Substitutions in a nanobody designed against MntR

The target was the bacterial transcriptional regulator MntR: MLTSTLEDYLEAIIILTKKNKKARIKDIGQHLKVKNPSVVSAVSTLIENGYARQKRYSHVELTQKGRIAAEQIHQKHKTIAKFLKDILKIDEHTAKKDACKIEHIISPQTYKKILLALEETER

The starting nanobody, numbered sequentially rather than by an antibody scheme, was: QVQLVESGGGLVQPRGSLRLSCAASGFSIRYYLMSWYRQAPGKEREMVSTIIGLDDYTNYSDSVKGRFTISRDNAKNTVYLHMNSLKPEDTAVYYCNAIAGDWNPWGQGTQVTVSS

Backbone model:
Amino acid sequence: MLTSTLEDYLEAIIILTKKNKKARIKDIGQHLKVKNPSVVSAVSTLIENGYARQKRYSHVELTQKGRIAAEQIHQKHKTIAKFLKDILKIDEHTAKKDACKIEHIISPQTYKKILLALEETER
Amino acid sequence: QVQLVESGGGLVQPRGSLRLSCAASGFSIRYYLMSWYRQAPGKEREMVSTIIGLDDYTNYSDSVKGRFTISRDNAKNTVYLHMNSLKPEDTAVYYCNAIAGDWNPWGQGTQVTVSS
Repeated sequence: MLTSTLEDYLEAIIILTKKNKKARIKDIGQHLKVKNPSVVSAVSTLIENGYARQKRYSHVELTQKGRIAAEQIHQKHKTIAKFLKDILKIDEHTAKKDACKIEHIISPQTYKKILLALEETER
Repeated sequence: QVQLVESGGGLVQPRGSLRLSCAASGFSIRYYLMSWYRQAPGKEREMVSTIIGLDDYTNYSDSVKGRFTISRDNAKNTVYLHMNSLKPEDTAVYYCNAIAGDWNPWGQGTQVTVSS
């Protein structure tokens, strides 16, 4: 079962992997502002559910299933943030912060309307 | 109406190259995770490559990494798969896919055959 908390971990892993080629336990903790025992617990759950695997030297890799999930979550976050910033004219910091919360609870119907609104403004 | 139409498949010799196209209508590919999958006879459909719209982030399966390139043209609303150094094991029907919440359209597929 993929919780909103575990979604945050998947997104953190893909962001860190893009930035540093690897996602280490300590870097995940710094990114999410959580302590290492919490990171280890969440990563263990992701591994058990087939989203991640742990490699030598304490870094975490996403499986193909995990990469797909993480890419979708990250795209959703960025899209919602863009909508808040560009359409609703919310400052960038607040838009990113609110998008992080909204992405976990938003219905597919509402998300699709956000996408349509963004597409319309880009004409 | 949302539609994905693949094209560009065909018969090709080993070490050859081929470009597949996926033309999308009814939505802008820019905002969706777009993927190529393939299915060889008697095997499960497997992911080949993905591209995510806002960051142009790409991923590849290990079997195609370094040989295949996914790209897109937002003006033409089309996703491409450039396939180089083709091998007989690349023989499959190739499918384009988009994921948008609960909506998950697939194209009809295009056959790629690499002669043995």

All structures and outcomes here were predicted by computation, and none was measured.

The first mutant was R30T+Y31F+L33G, in CDR1. Arg30 had formed a salt bridge with target Glu122 while lying near the like charge of Lys82. Tyr31 had hydrogen-bonded to the target's Glu122 and Gln75 and rested on Leu115, Leu118 and Glu119, and Leu33 had touched target Glu71. Predicted binding was reduced, so the starting design remained the current lead. The mutant could not be placed reliably, but removing both polar partners of Glu122 may have contributed.

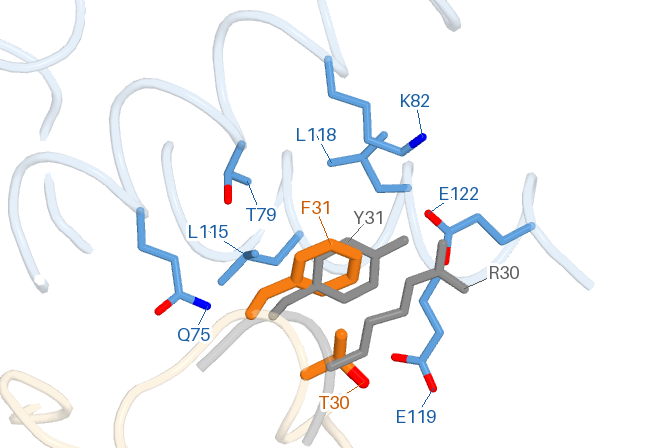
Y31F and R30T near target Lys82, Glu119 and Glu122, with old side chains gray, new ones orange and target residues blue. Here and below, any dashes link polar atoms that lie close in one sampled model; the description keeps to bonds found in a majority of the models.

S28K+L54H+Y57H changed one CDR1 residue and two in CDR2. Ser28 had lain against target Glu119, Leu54 against target Lys78 and Thr79, and Tyr57 against target Lys18 and Glu71. Computed binding went down. With no trustworthy pose, the loss could not be traced to a particular substitution.

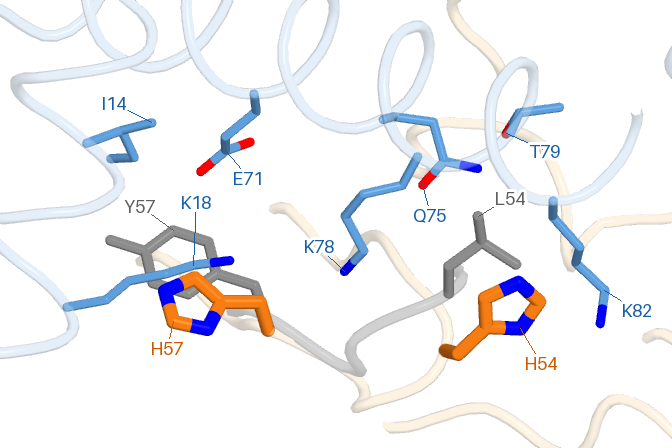
L54H and Y57H, laid onto the earlier design's pose, near target Lys18, Glu71, Lys78 and Thr79.

I29F replaced a CDR1 isoleucine that made no lasting contact with the target. Predicted binding was improved, and this mutant became the current lead. Phe29 made no lasting contact either, but Ile52 now touched target His74 and Asn59 hydrogen-bonded to target Arg67. The effect was presumably indirect, with the larger ring perhaps adjusting how the loops sat.

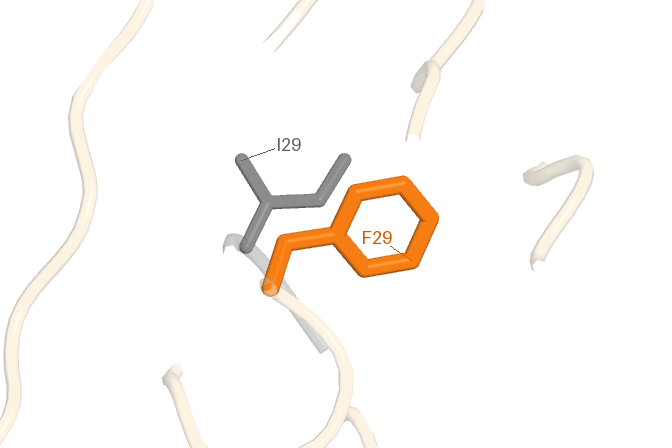
I29F, with no target residue near enough to be drawn.

In S28Y+T58I+A100G, only Ser28 had been firmly engaged, through packing and a backbone hydrogen bond with target Glu119. Thr58 in CDR2 had no consistent partner, and Ala100 in CDR3 had grazed target Tyr111 and Leu115. The combination was expected to hurt badly. No dependable pose emerged, so contacts offered no explanation.

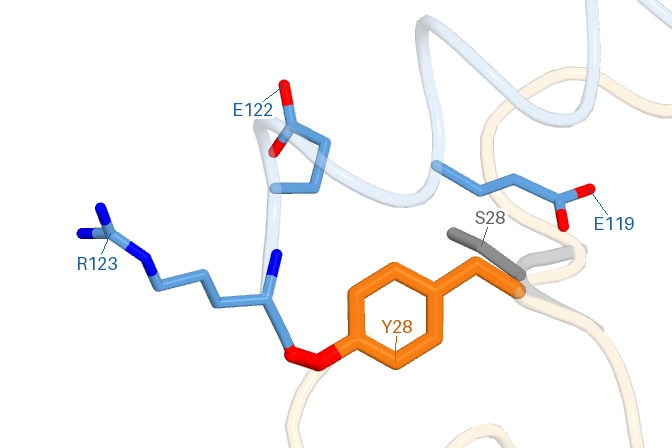
S28Y beside target Glu119, Glu122 and Arg123.

S28Y+I52H+Y57M joined the same substitution opposite target Glu119 with two in CDR2. Ile52 had sat against target Glu71, His74 and Gln75, and Tyr57 against target Lys18. Computed binding went up sharply, and all three joined I29F in the current lead. His52 hydrogen-bonded to both Glu71 and Lys78 of the target, Met57 lay against target Lys18 and His74, and Tyr28 rested on target Glu119. Tyr32 gained a hydrogen bond to that glutamate and Tyr60 a backbone bond to target Arg67, although binder residues 30 and 31 lost backbone bonds to target Gln75. A histidine ring can donate and accept hydrogen bonds at once, which plausibly suited a site between an acid and a lysine, but its share of the gain was not isolated.

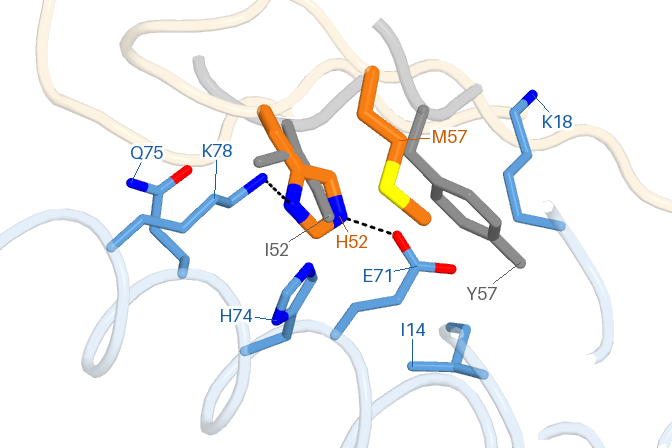
I52H and Y57M among target Lys18, Glu71, His74 and Lys78.

A100G alone removed a methyl group from a residue that just brushed target Lys112 and Leu115. Predicted binding was reduced. Gly100 had no stable contact, and Tyr31 and Tyr32 came away from target Glu119, though Tyr28 found a hydrogen bond to target Glu122. The more flexible glycine may have loosened CDR3 and, through it, CDR1.

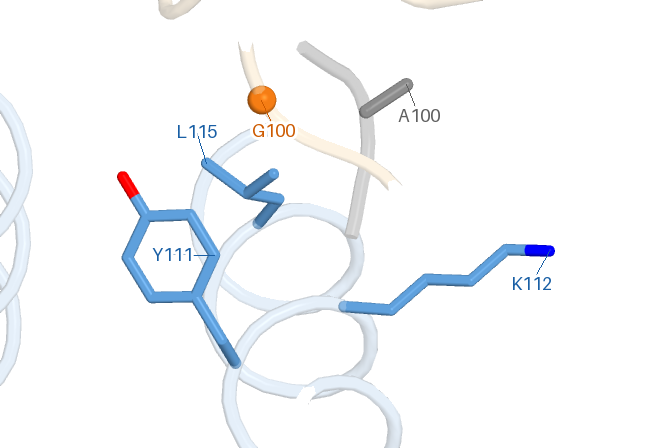
A100G near target Tyr111, Lys112 and Leu115.

T50S trimmed a CDR2 threonine that both hydrogen-bonded to target Glu71 and packed against it. Computed binding went down steeply. Ser50 kept the bond but not the packing, while His52 lost its own bond to Glu71 and framework Met47 its backbone bond to target Gln64. The threonine methyl probably helped to hold the glutamate where several partners could reach it.

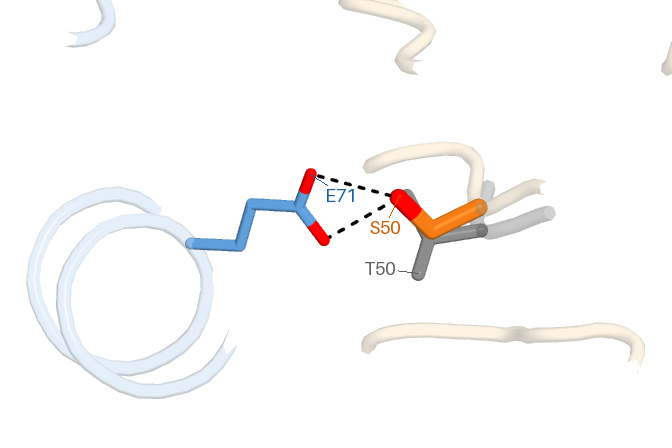
T50S beside target Glu71.

F27L+Y31W+L54F came next. Phe27 had scarcely reached target Glu119, Tyr31 had lain among target Lys82, Leu118 and Glu119 with a hydrogen bond to Glu122, and Leu54 had rested on target Lys78 and Lys82. Predicted binding was greatly reduced. Leu27 stayed marginal, while Trp31 added target Leu115 and Gln75 and Phe54 added target Thr79. However, the bond to Glu122 was gone, as was Tyr32's to target Glu119. The extra aromatic surface apparently did not make up for these polar contacts.

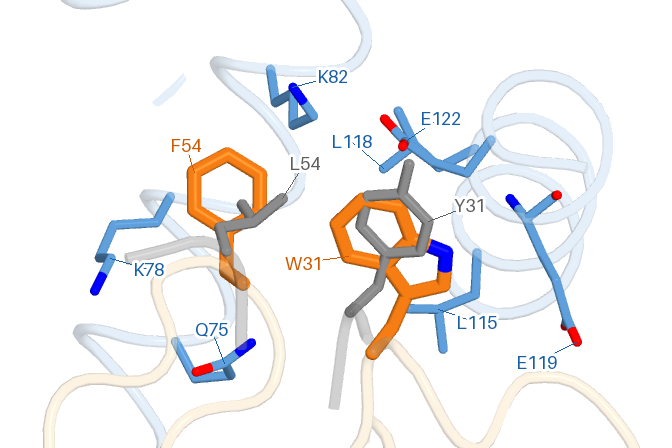
Y31W and L54F with target Lys78, Lys82, Leu115, Glu119 and Glu122.

L54A shortened the leucine lying on target Lys78 and Lys82. This was expected to hurt. Ala54 only skimmed Lys82, and Tyr32 again let go of target Glu119. Lysines offer a hydrocarbon stem below their charge, and alanine was probably too short to cover these two.

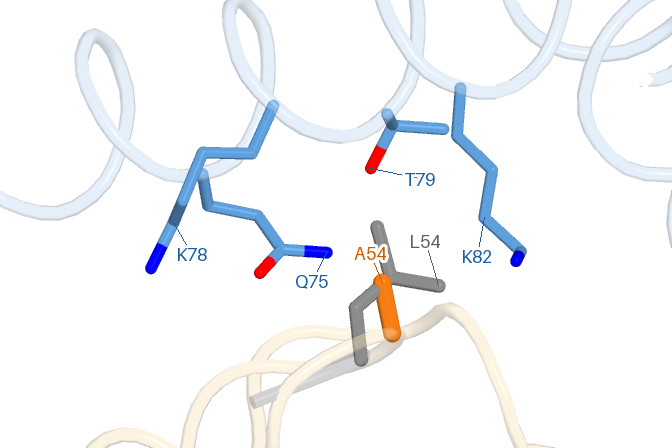
L54A near target Lys78, Thr79 and Lys82.

Y31I replaced the ring that touched target Lys82, Leu118, Glu119 and Glu122, along with the hydroxyl available to Glu122. Computed binding went down. Ile31 reached only Leu115 and Glu119 on the target, and Leu54 slipped off target Lys78. Hydrophobicity alone seemed insufficient at a site that used tyrosine's length and polar tip.

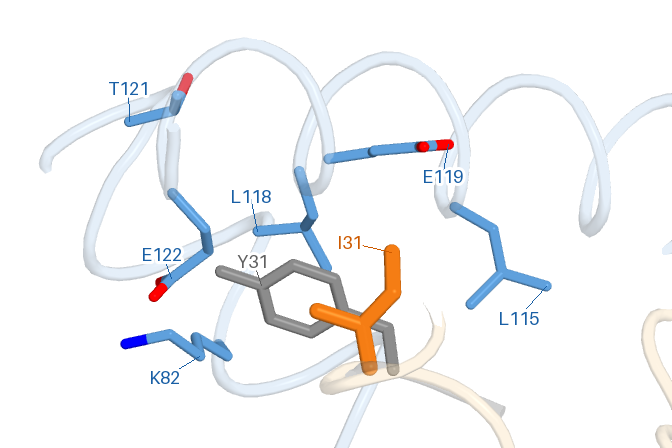
Y31I among target Lys82, Leu115, Leu118, Glu119 and Glu122.

Y28N exchanged the tyrosine resting on target Glu119 for a small amide. Predicted binding was essentially unchanged, and the current lead kept Tyr28. Asn28 still touched Glu119 and added a backbone hydrogen bond to it, while Ala100 settled against target Tyr111. The ring therefore looked dispensable, suggesting that the gain from S28Y+I52H+Y57M owed more to CDR2.

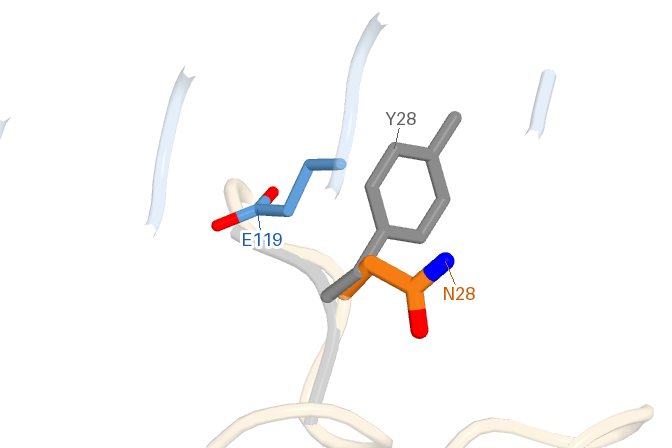
Y28N beside target Glu119.

T50I put a branched hydrocarbon in place of the threonine bonded to target Glu71. The substitution was expected to hurt severely. Ile50 still packed against the glutamate but could not hydrogen-bond to it, and new contacts from Tyr31 and His52 to target Gln75 did not compensate. Taken with T50S, this implied that the position needed both the hydroxyl and the packing.

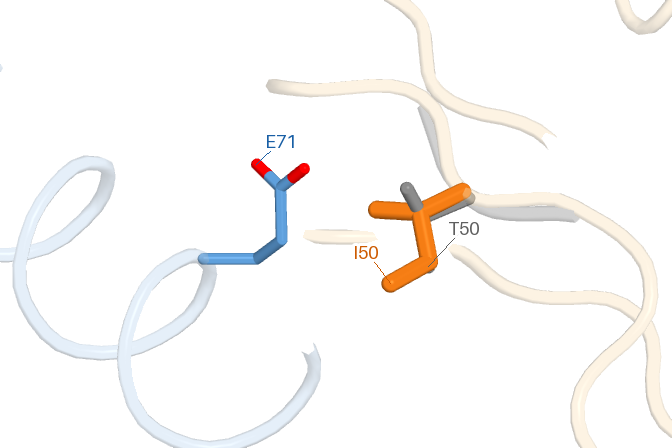
T50I beside target Glu71.

Y32D altered the CDR1 tyrosine that lay on target Leu115 and hydrogen-bonded to target Glu119. Predicted binding was reduced. The nanobody shifted, leaving Asp32 in only faint contact with target Gln75 and drawing Tyr31 off target Lys82. Aspartate probably lacked the reach to cover Leu115, and its charge would have been a poor match for Glu119.

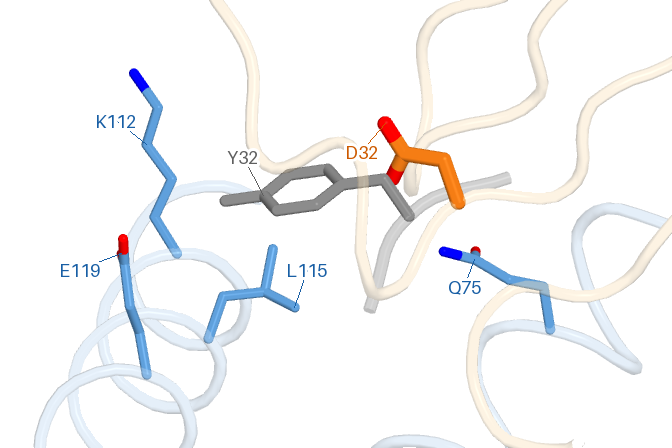
Y32D with target Gln75, Lys112, Leu115 and Glu119.

R30K+L33H+L54F involved Arg30's salt bridge to target Glu122, Leu33's packing against target Glu71, Gln72 and Gln75, and Leu54's against target Lys78 and Lys82. Computed binding went down. Lys30 preserved the bridge, His33 lost target Gln72, and Phe54 added target Thr79. The pose also moved, taking Tyr31 off target Glu119 and Glu122 and Tyr32 off target Leu115. One or both new rings may have displaced CDR1, though their effects could not be separated.

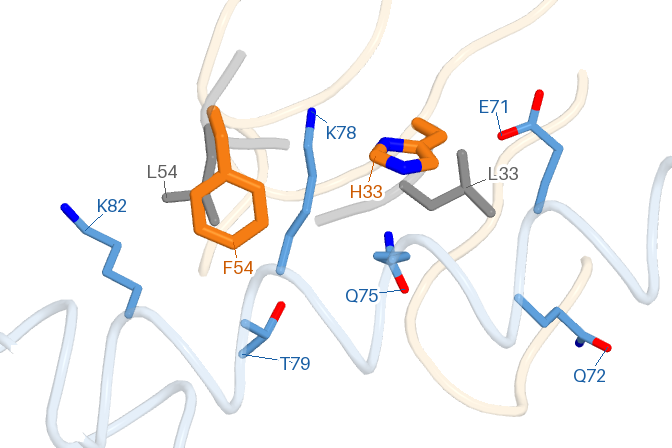
L54F and L33H near target Glu71, Gln72, Gln75, Lys78 and Lys82.

Y32T placed a small neutral residue where tyrosine had spanned target Leu115 and Glu119. It was expected to hurt. Thr32 made only glancing contact with target Gln75, and Tyr31 also parted from target Glu119. Since neutral and acidic replacements both fared worse, the missing tyrosine seemed a better explanation than charge alone.

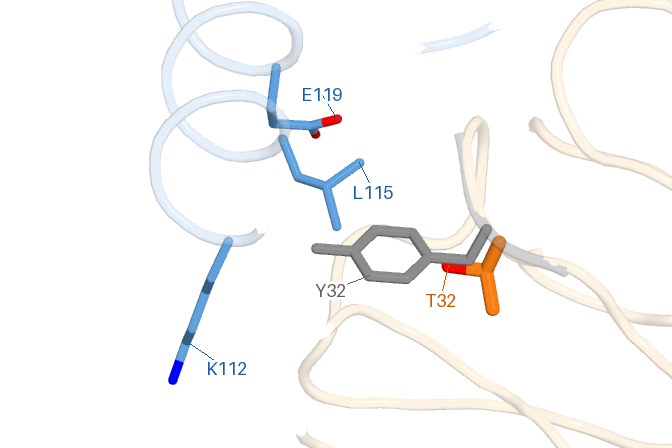
Y32T near target Lys112, Leu115 and Glu119.

In Y28S+H52F+M57F, Tyr28 had touched target Glu119, His52 had bridged target Glu71 and Lys78, and Met57 had lain on target Lys18 and His74. Predicted binding was strongly reduced. Ser28 kept its contact and Phe57 added target Ile14, but Phe52 merely leaned on target Gln75 and Lys78, with neither hydrogen bond. Loss of that bridge was a likely cause, although Tyr32 also left target Glu119 and no substitution was tested separately.

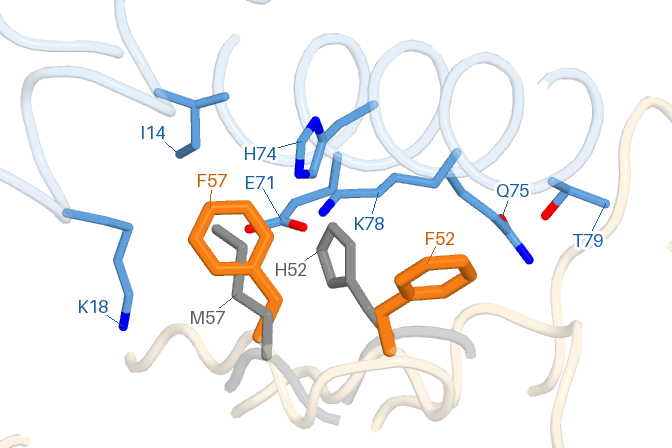
H52F and M57F among target Ile14, Lys18, Glu71, His74 and Lys78.

R30L+L33I+D102E changed the arginine paired with target Glu122, the leucine on target Glu71, Gln72 and Gln75, and the CDR3 aspartate against target Pro108. Computed binding went down a long way. Ile33 and Glu102 kept the same neighbours, but Leu30 hardly reached the target, and His52 lost its bonds to target Glu71 and Lys78. The missing salt bridge and the disturbed CDR2 network may both have mattered.

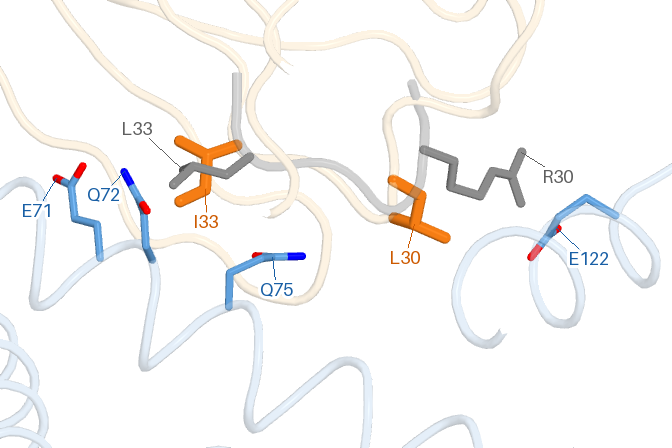
L33I and R30L with target Glu71, Gln72, Gln75 and Glu122.

T50M introduced a long, flexible side chain where threonine had bonded to target Glu71. Predicted binding was reduced, though less than with serine or isoleucine. Met50 lacked the hydrogen bond but touched both Glu71 and Ile68 of the target. That added hydrophobic contact may have repaid part of the loss.

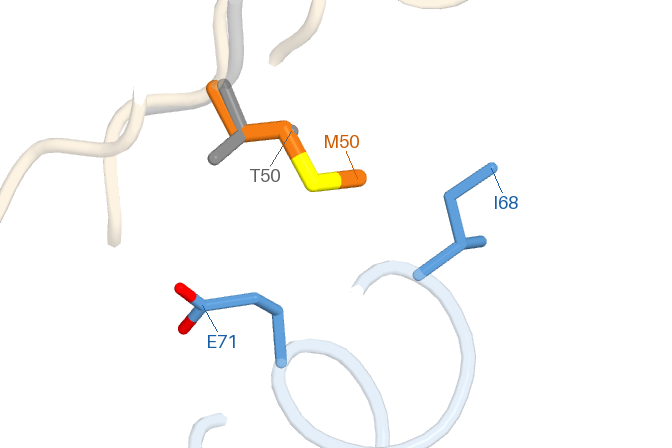
T50M beside target Ile68 and Glu71.

Y32T+D55L+D102N spanned all three loops. Tyr32 had engaged target Leu115 and Glu119, Asp55 had formed a salt bridge with target Lys78, and Asp102 had touched target Pro108. Together they were expected to hurt considerably. In a shifted pose, Thr32 just grazed target Gln75, Leu55 met target Lys78 without a charge to pair with it, and Asn102 hydrogen-bonded to target Lys76. Met47 also left target Gln64. Y32T had been unfavorable alone, and losing the salt bridge plausibly deepened the damage.

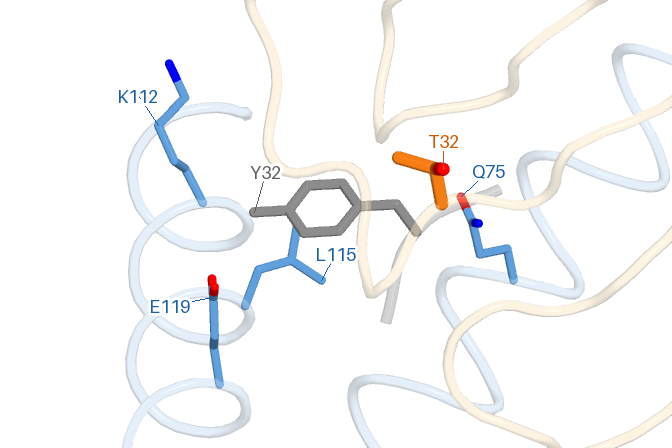
Y32T with target Gln75, Lys112, Leu115 and Glu119.

The best design overall was I29F+S28Y+I52H+Y57M, with predicted binding greatly improved over the start and an interface modelled with moderate confidence. Its sequence was: QVQLVESGGGLVQPRGSLRLSCAASGFYFRYYLMSWYRQAPGKEREMVSTIHGLDDMTNYSDSVKGRFTISRDNAKNTVYLHMNSLKPEDTAVYYCNAIAGDWNPWGQGTQVTVSS

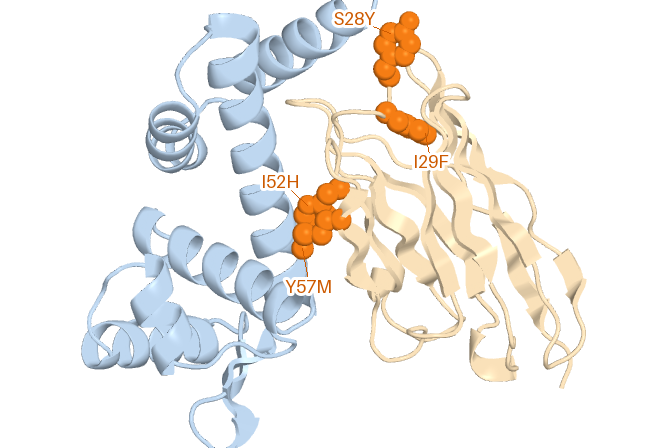
The whole final complex, with the target pale blue, the binder pale orange and side chains that differ from the start as orange spheres.

The predictions favored a binder that met this charged helical surface with well-placed polar groups supported by packing. In CDR2, Thr50, His52 and Asn59 all hydrogen-bonded to target Glu71. Position 50 did best with threonine's combination of hydroxyl and methyl, and position 52 appeared to suit a side chain that could also bond to target Lys78. Around them, the best design had an acid at 55 for that lysine, a leucine at 54 across target Lys78 and Lys82, and a flexible methionine at 57 against target Lys18 and His74. The evidence for binder positions 52, 55 and 57 came only from combined substitutions.

In CDR1, the predictions favored tyrosines at 31 and 32, which covered target Leu118 and Leu115 while bonding to Glu122 and Glu119. They also preferred phenylalanine to isoleucine at 29, away from direct contact, and probably a positive charge at 30, whereas position 28 accepted tyrosine or asparagine. They argued against shrinking binder residues 31, 32, 54 or 100, and against trading hydrogen bonds or salt bridges for hydrophobic bulk, even when the larger side chain touched more of the target.